Biochemist: The site on this lipocalin-like protein from Flavobacterium mixes aromatic and aliphatic side chains with charged and polar ones, across strands and loops. How does a 67-residue minibinder cover the greasy parts without stranding the polar groups?

The target sequence is MKKLRFLTFIVLLFASCNSNENPPIAEPLTFEPSLLLKTWTYDTVLLQGNLYLYDHNPDCFKDYFTYRNNEGQMYQYDEIYFTNTYCSGNQSILTWEPAGDHINFYFGTVIVDEYKVISLTEKLFTFAIDRDIDNDGKKEHLIITAIPYDIFNSSKIKDKKNQKLKTFPVKLNF

The starting binder is MIIHFFAREKDGDRFLGNIRVKPGEPHHGVVYDPETLTEEEAKEIVRKKYPDLDPDTLRVKLRPDPD

Here is the predicted structure of the unmutated complex.
Amino acid sequence: MKKLRFLTFIVLLFASCNSNENPPIAEPLTFEPSLLLKTWTYDTVLLQGNLYLYDHNPDCFKDYFTYRNNEGQMYQYDEIYFTNTYCSGNQSILTWEPAGDHINFYFGTVIVDEYKVISLTEKLFTFAIDRDIDNDGKKEHLIITAIPYDIFNSSKIKDKKNQKLKTFPVKLNF
Amino acid sequence: MIIHFFAREKDGDRFLGNIRVKPGEPHHGVVYDPETLTEEEAKEIVRKKYPDLDPDTLRVKLRPDPD
């Protein structure tokens, strides 16, 4: 029961039949990774049917993250987040890897998390993660929406305050 | 006054750090007034502290200290 996703690209499957004995058969990507190559900010978090605004520090810049794939920054992910009252930025730097419908994240050679890509366009990035957000030993399934962000040209980025949504109580940074 | 400084890069600005400017505190021998600190002065503080940064990519944003 394969919905085919381009499956019409079954031709590629035979490609695993190319005399290339070692490479595992990789699943085709379900999203275009080049669309990731920009700076994003978190917008909303969906948990158990409840929609929340991401909890940015209102006195600071928004928390944001960037996917890079350039000479000198091959498959680099960096995230900046603001957790204190004087707006010191904190940084996490990881390696990212697209695989099937997921993005894997590594610190060195250790996988540290994965995002399941739900939707990716020029203007919207929606993904799912499983994370223990309340330290009870159980992972919650979160659906997170991110939007493009330019810290220097975004003085008018609209806040969803008018929708009266609650803010999500936990930072999502790595 | 807090100086947030970045390197402009192809895929987005890369955050490099923060410098806090306090009244009476020298930065490379110069005492700046945090209340009137300009973007140009902030860039000068960053360049003097980090001379290896490419000045053409340097961007700054100024934030007042929270109270």

Structural biologist: That is open, since the starting binder has no reliably predicted placement on the target. All structures and binding outcomes here are computed, not measured.

Biochemist: The first trial makes F6I, D11E and R63M, in the binder's first strand, a loop and the third strand. Is it expected to retain, exceed or fall short of the starting binding?

Structural biologist: The old residues have no assignable contacts. The variant is predicted to roughly retain binding, and its placement is equally uncertain. We keep the starting design as the current lead.

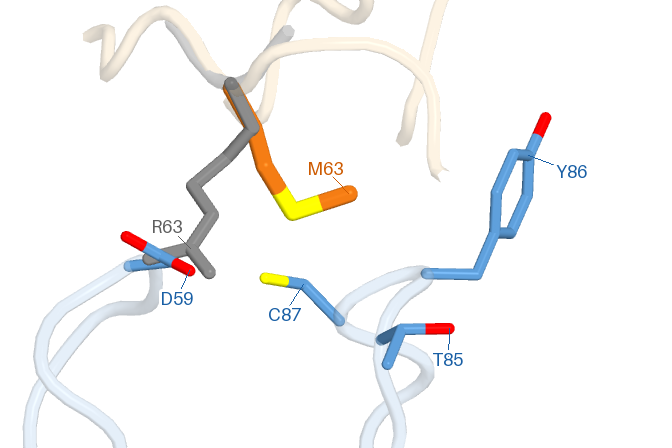
R63M near target Asp59, Tyr86 and Cys87, with the old binder overlaid on the new pose, the old side chain gray, the new one orange and target residues blue. The close-ups each come from a single predicted structure, whose polar contacts are dashed; the description keeps to bonds found in a majority of the models.

Biochemist: Are F6M, F15W and R59G, one in each strand, predicted to make the binder stick better?

Structural biologist: No, predicted binding is worse. Glycine may loosen the third strand, but without a dependable pose that is a guess.

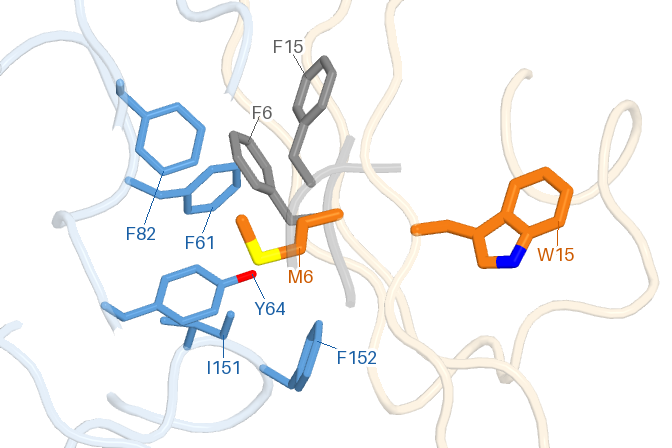
F6M and F15W near target Phe61, Tyr64 and Phe152, with the old binder overlaid on the new pose.

Biochemist: I2W enlarges a first-strand residue, D13V removes a loop charge, and F15L replaces a second-strand ring. Which way does modelled binding move, if at all?

Structural biologist: Downward, in the prediction. The binder still finds no definite position, so contacts cannot explain it.

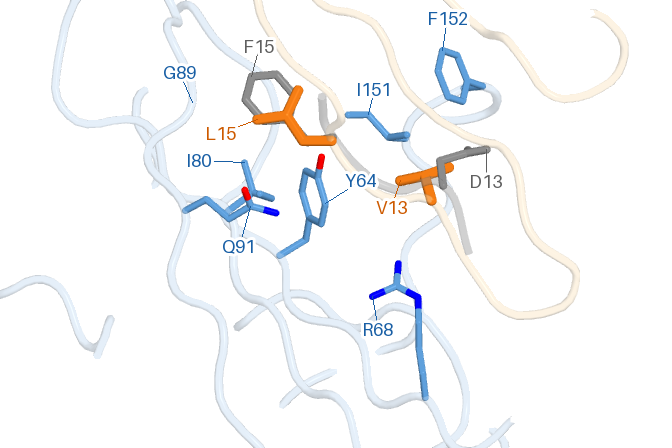
D13V and F15L with target Arg68, Ile80 and Phe152.

Biochemist: Is K61L alone, swapping a third-strand charge for a hydrophobic group, predicted to bring stronger binding?

Structural biologist: No, computed binding about matches the current lead. Placement remains unresolved, and the mutation is not kept.

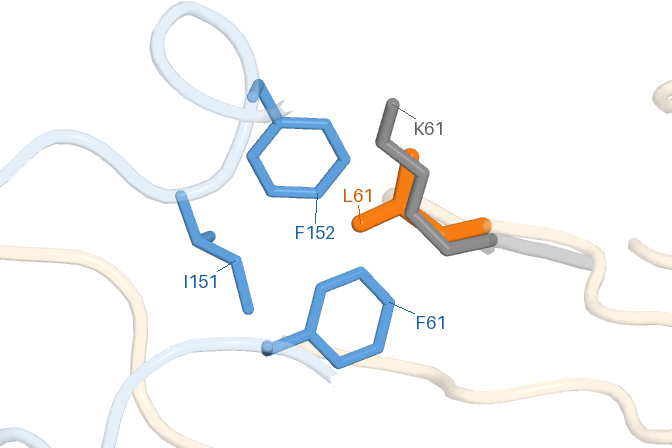
K61L with target Phe61, Ile151 and Phe152.

Biochemist: K10L and R14Y remove positive charges from a loop and the second strand. How does that compare with the current lead?

Structural biologist: It is predicted to fall short, with no trustworthy interface to tell us why.

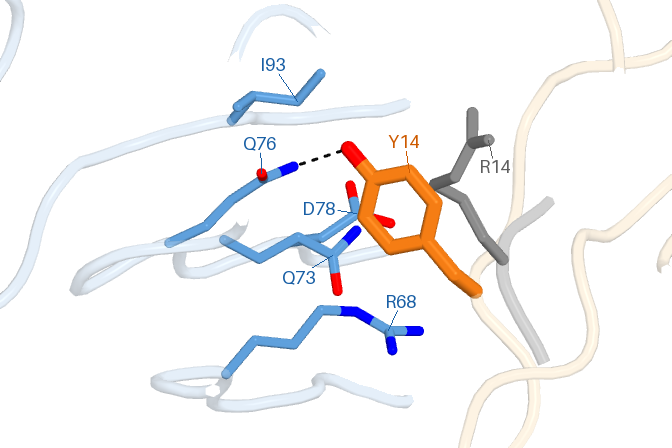
R14Y with target Arg68, Gln73 and Asp78.

Biochemist: Is the binder predicted to hold on better with E9Y in the loop and the charge reversal R63E?

Structural biologist: No, it is expected to bind worse. It again lacks a settled position, and neither mutation can be singled out.

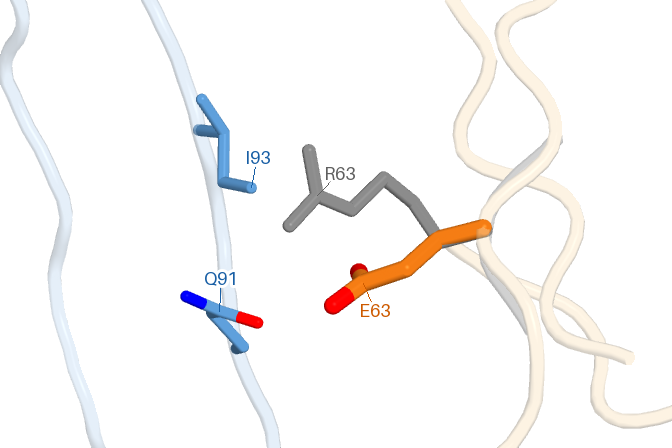
R63E near target Gln91 and Ile93, with the old binder overlaid on the new pose.

Biochemist: F6W, R59F and R63H put new rings on the first and third strands. Where does that take computed binding?

Structural biologist: Downward, by the modelling. These rings together give no convincing docking arrangement.

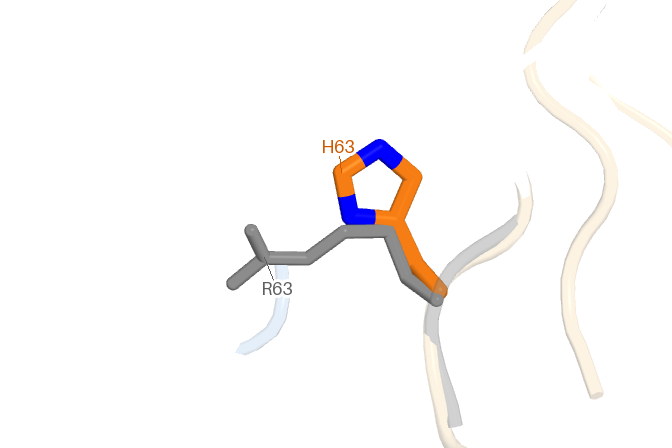
R63H, with the old binder overlaid on the new pose and no target residue close enough to draw.

Biochemist: E9D shortens the loop acid, and R59I puts a branched residue in the third strand. Is modelled binding stronger?

Structural biologist: No, predicted binding weakens, and the geometry is too uncertain to offer a reason. The starting design remains the current lead.

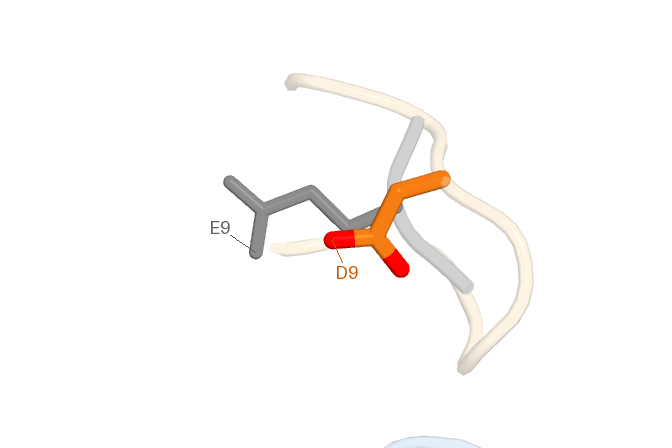
E9D, with the old binder overlaid on the new pose and no target residue close enough to draw.

Biochemist: Now K61L is paired with R63K, at third-strand positions without established contacts. Does this match, exceed or fall short of the current lead?

Structural biologist: It is predicted to exceed it, and a credible pose appears. Binder Leu61 rests against target Phe61, Ile151 and Phe152, a hydrophobic cluster suited to leucine. Binder Lys63 hydrogen-bonds to the backbone of target Asp59 and lies against target Cys87.

K61L alone made little difference, so R63K matters here, perhaps because lysine fits that backbone better than arginine. We cannot tell whether it would work without the leucine. Both are carried forward in the current lead.

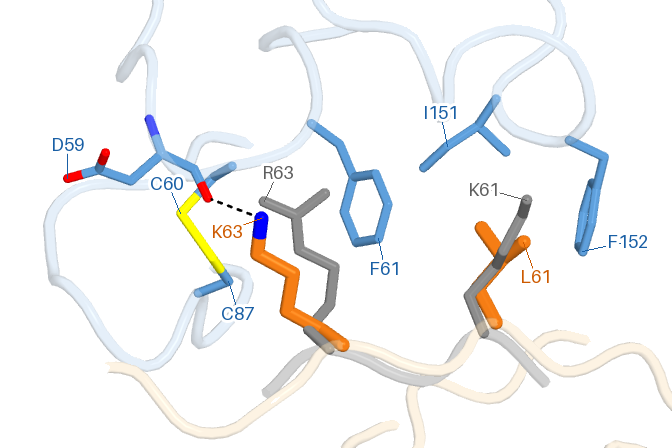
R63K and K61L with target Asp59, Phe61, Cys87, Ile151 and Phe152.

Biochemist: What do the binder's second-strand residues Phe15 and Asn18 touch, and are F15T and N18T expected to improve binding?

Structural biologist: Phe15 sits on target Ile80 and Gly89, while Asn18 only grazes target Cys87, Ser88 and Gly89. Predicted binding becomes far worse, and the defined pose is lost. Threonine probably cannot cover the surface that the ring did, although the mutations are not separated.

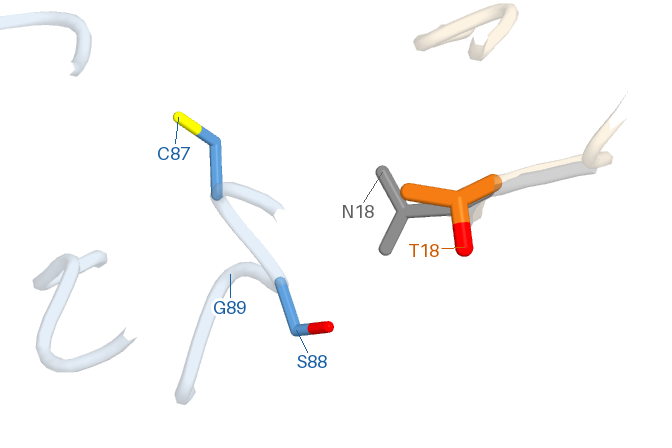
N18T near target Cys87, Ser88 and Gly89, with the variant overlaid on the earlier design's pose.

Biochemist: Binder His4, in the first strand, lies against target Phe61 and Cys87 and hydrogen-bonds to the Cys87 backbone. In what direction would H4D move modelled binding?

Structural biologist: Sharply downward in the prediction, leaving no reliable placement. This single mutation implicates the position directly. Aspartate likely loses the ring's packing and puts a charge beside a nonpolar surface, where shedding water is costly.

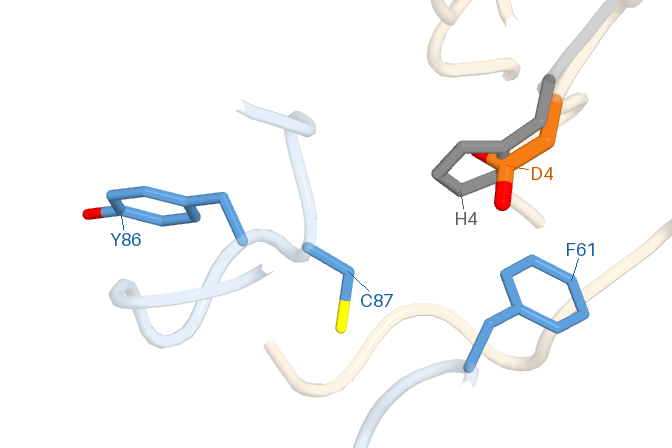
H4D with target Phe61, Tyr86 and Cys87.

Biochemist: Take E9W and D13I in the loop, with R20I in the second strand. What do they replace, and are they predicted to give stronger binding?

Structural biologist: Binder Glu9 forms a salt bridge with target Arg68 and a hydrogen bond to target Gln73. Binder Asp13 bonds through its backbone to that arginine and touches target Phe152, but sits near the like charge of target Asp150. Binder Arg20 leans on target Tyr86.

Computed binding weakens greatly, and the pose becomes uncertain. Losing the Glu9 interactions may outweigh any relief of repulsion, but three simultaneous changes leave the cause open.

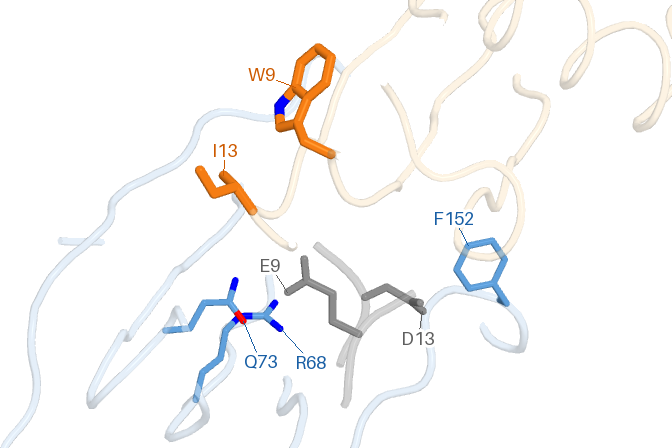
D13I and E9W near target Arg68, Gln73 and Phe152, with the variant overlaid on the earlier design's pose.

Biochemist: Binder Asp11, in the same loop, touches target Leu37 and Arg68 and hydrogen-bonds to target Asn70 and the Asn69 backbone. Does D11Y retain, exceed or fall short of the current lead's computed binding?

Structural biologist: It exceeds it by a large predicted margin. Tyr11 gives up those hydrogen bonds but packs against target Leu37, Arg68 and Asn70, while its backbone bonds to target Thr39, including main chain to main chain. The broad ring plausibly seats the loop where that pairing can form.

Elsewhere, binder Phe6 meets target Tyr64, and binder Arg8 forms a salt bridge with target Asp150. Binder Asp13 moves its backbone bond from target Arg68 to Tyr64, and binder Arg20 leaves target Tyr86. D11Y joins the current lead.

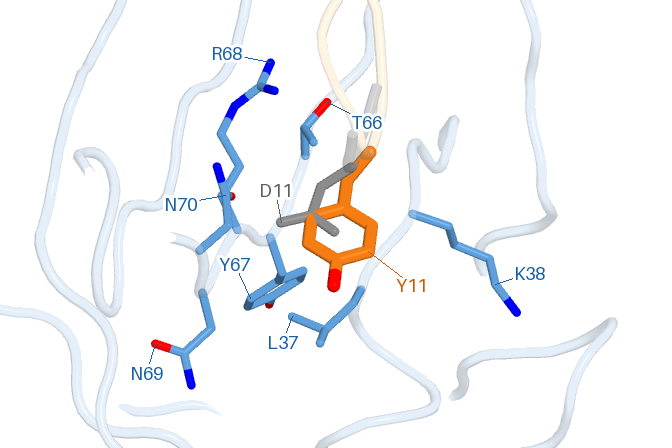
D11Y with target Leu37, Arg68, Asn69 and Asn70.

Biochemist: Binder Lys10 just brushes target Asn70, while Tyr11 and Leu61 have the contacts you described. Are K10R, Y11L and L61V expected to make it stick better?

Structural biologist: No, predicted binding is far worse. Arg10 still only brushes Asn70. Leu11 keeps the bonds to target Thr39 but loses Asn70, and Val61 no longer reaches target Ile151. Binder Phe6 gains contact with target Phe61, but binder His4, Gly12 and Lys63 each lose a hydrogen bond.

The smaller side chains probably fill their sites less well, though no single mutation can be blamed. The Thr39 bonds are evidently not enough by themselves.

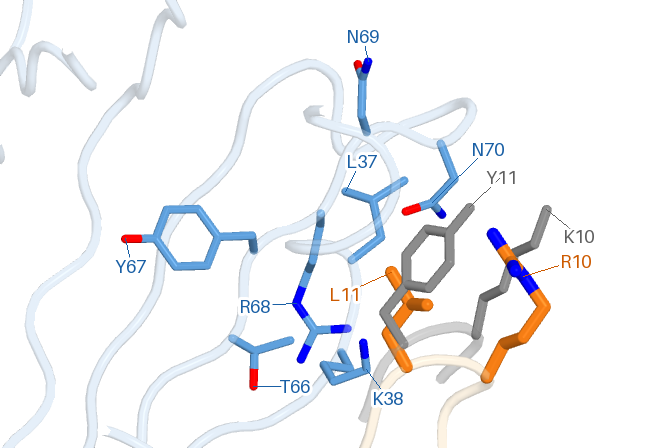
Y11L and K10R with target Leu37, Arg68 and Asn70.

Biochemist: Binder Ile2 rests on target Tyr86, Asn18 skims target Cys87 through Gly89, and Lys49, in the helix, has no persistent target contact. Which way do I2T, N18D and K49Q move computed binding?

Structural biologist: Upward, according to the prediction. Thr2 hardly touches Tyr86, Asp18 hydrogen-bonds to the backbone of target Gly89, and Gln49 still makes no lasting contact. Binder Phe15 gains target Gln91, Arg20 returns to target Tyr86, and the Asp13 backbone bonds to target Arg68 again. The binder loses its His4 hydrogen bond, Arg8 salt bridge and Phe6 contact with target Tyr64.

A carboxylate is a good acceptor for a backbone amide, so Asp18 may help, but its share is not isolated. All three mutations are kept.

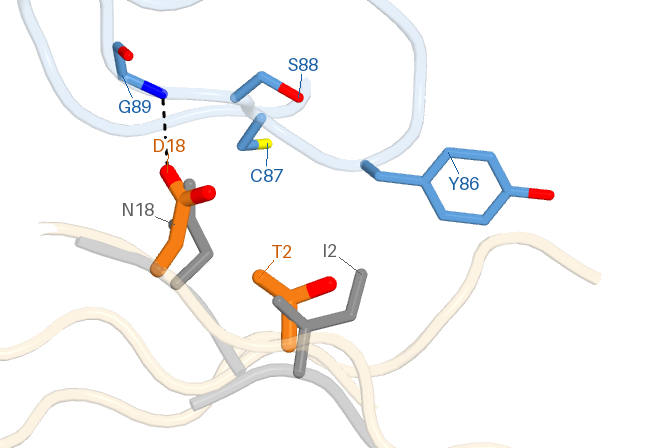
N18D and I2T with target Tyr86, Cys87, Ser88 and Gly89.

Biochemist: Which design is best overall?

Structural biologist: That last one, carrying I2T, D11Y, N18D, K49Q, K61L and R63K. It has a confidently modelled interface and far better predicted binding than the start.

Its sequence is MTIHFFAREKYGDRFLGDIRVKPGEPHHGVVYDPETLTEEEAKEIVRKQYPDLDPDTLRVLLKPDPD

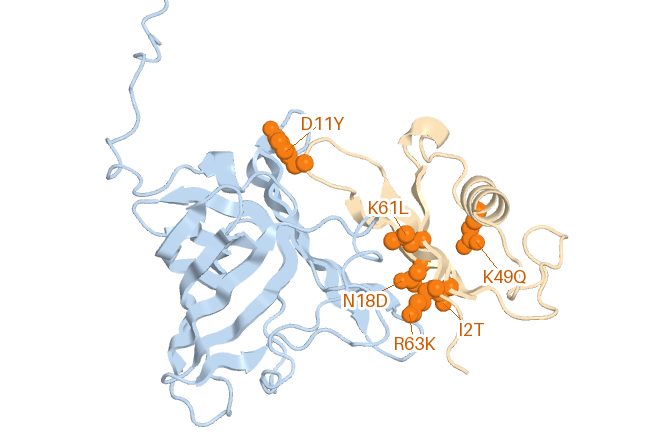
The final complex, with the target pale blue, the binder pale orange and side chains that differ from the start as orange spheres.

Biochemist: What does this target want from a binder?

Structural biologist: The predictions favor nonpolar packing bordered by well-placed polar groups. Binder Leu61 and Phe6 cover target Ile151 and Phe152, Leu61 and His4 meet target Phe61, and binder Phe15 covers target Ile80. Binder position 11 favors tyrosine against target Leu37, Arg68 and Asn70, the clearest gain from one mutation.

Among polar groups, they favor an acid at binder position 9 for target Arg68, lysine at 63 for the target Asp59 backbone and, tentatively, aspartate at 18 for the target Gly89 backbone.

They argue against aspartate at binder position 4. On weaker evidence from combined mutations, they also disfavor shrinking positions 11, 15 and 61, or making positions 9, 13 and 20 hydrophobic together.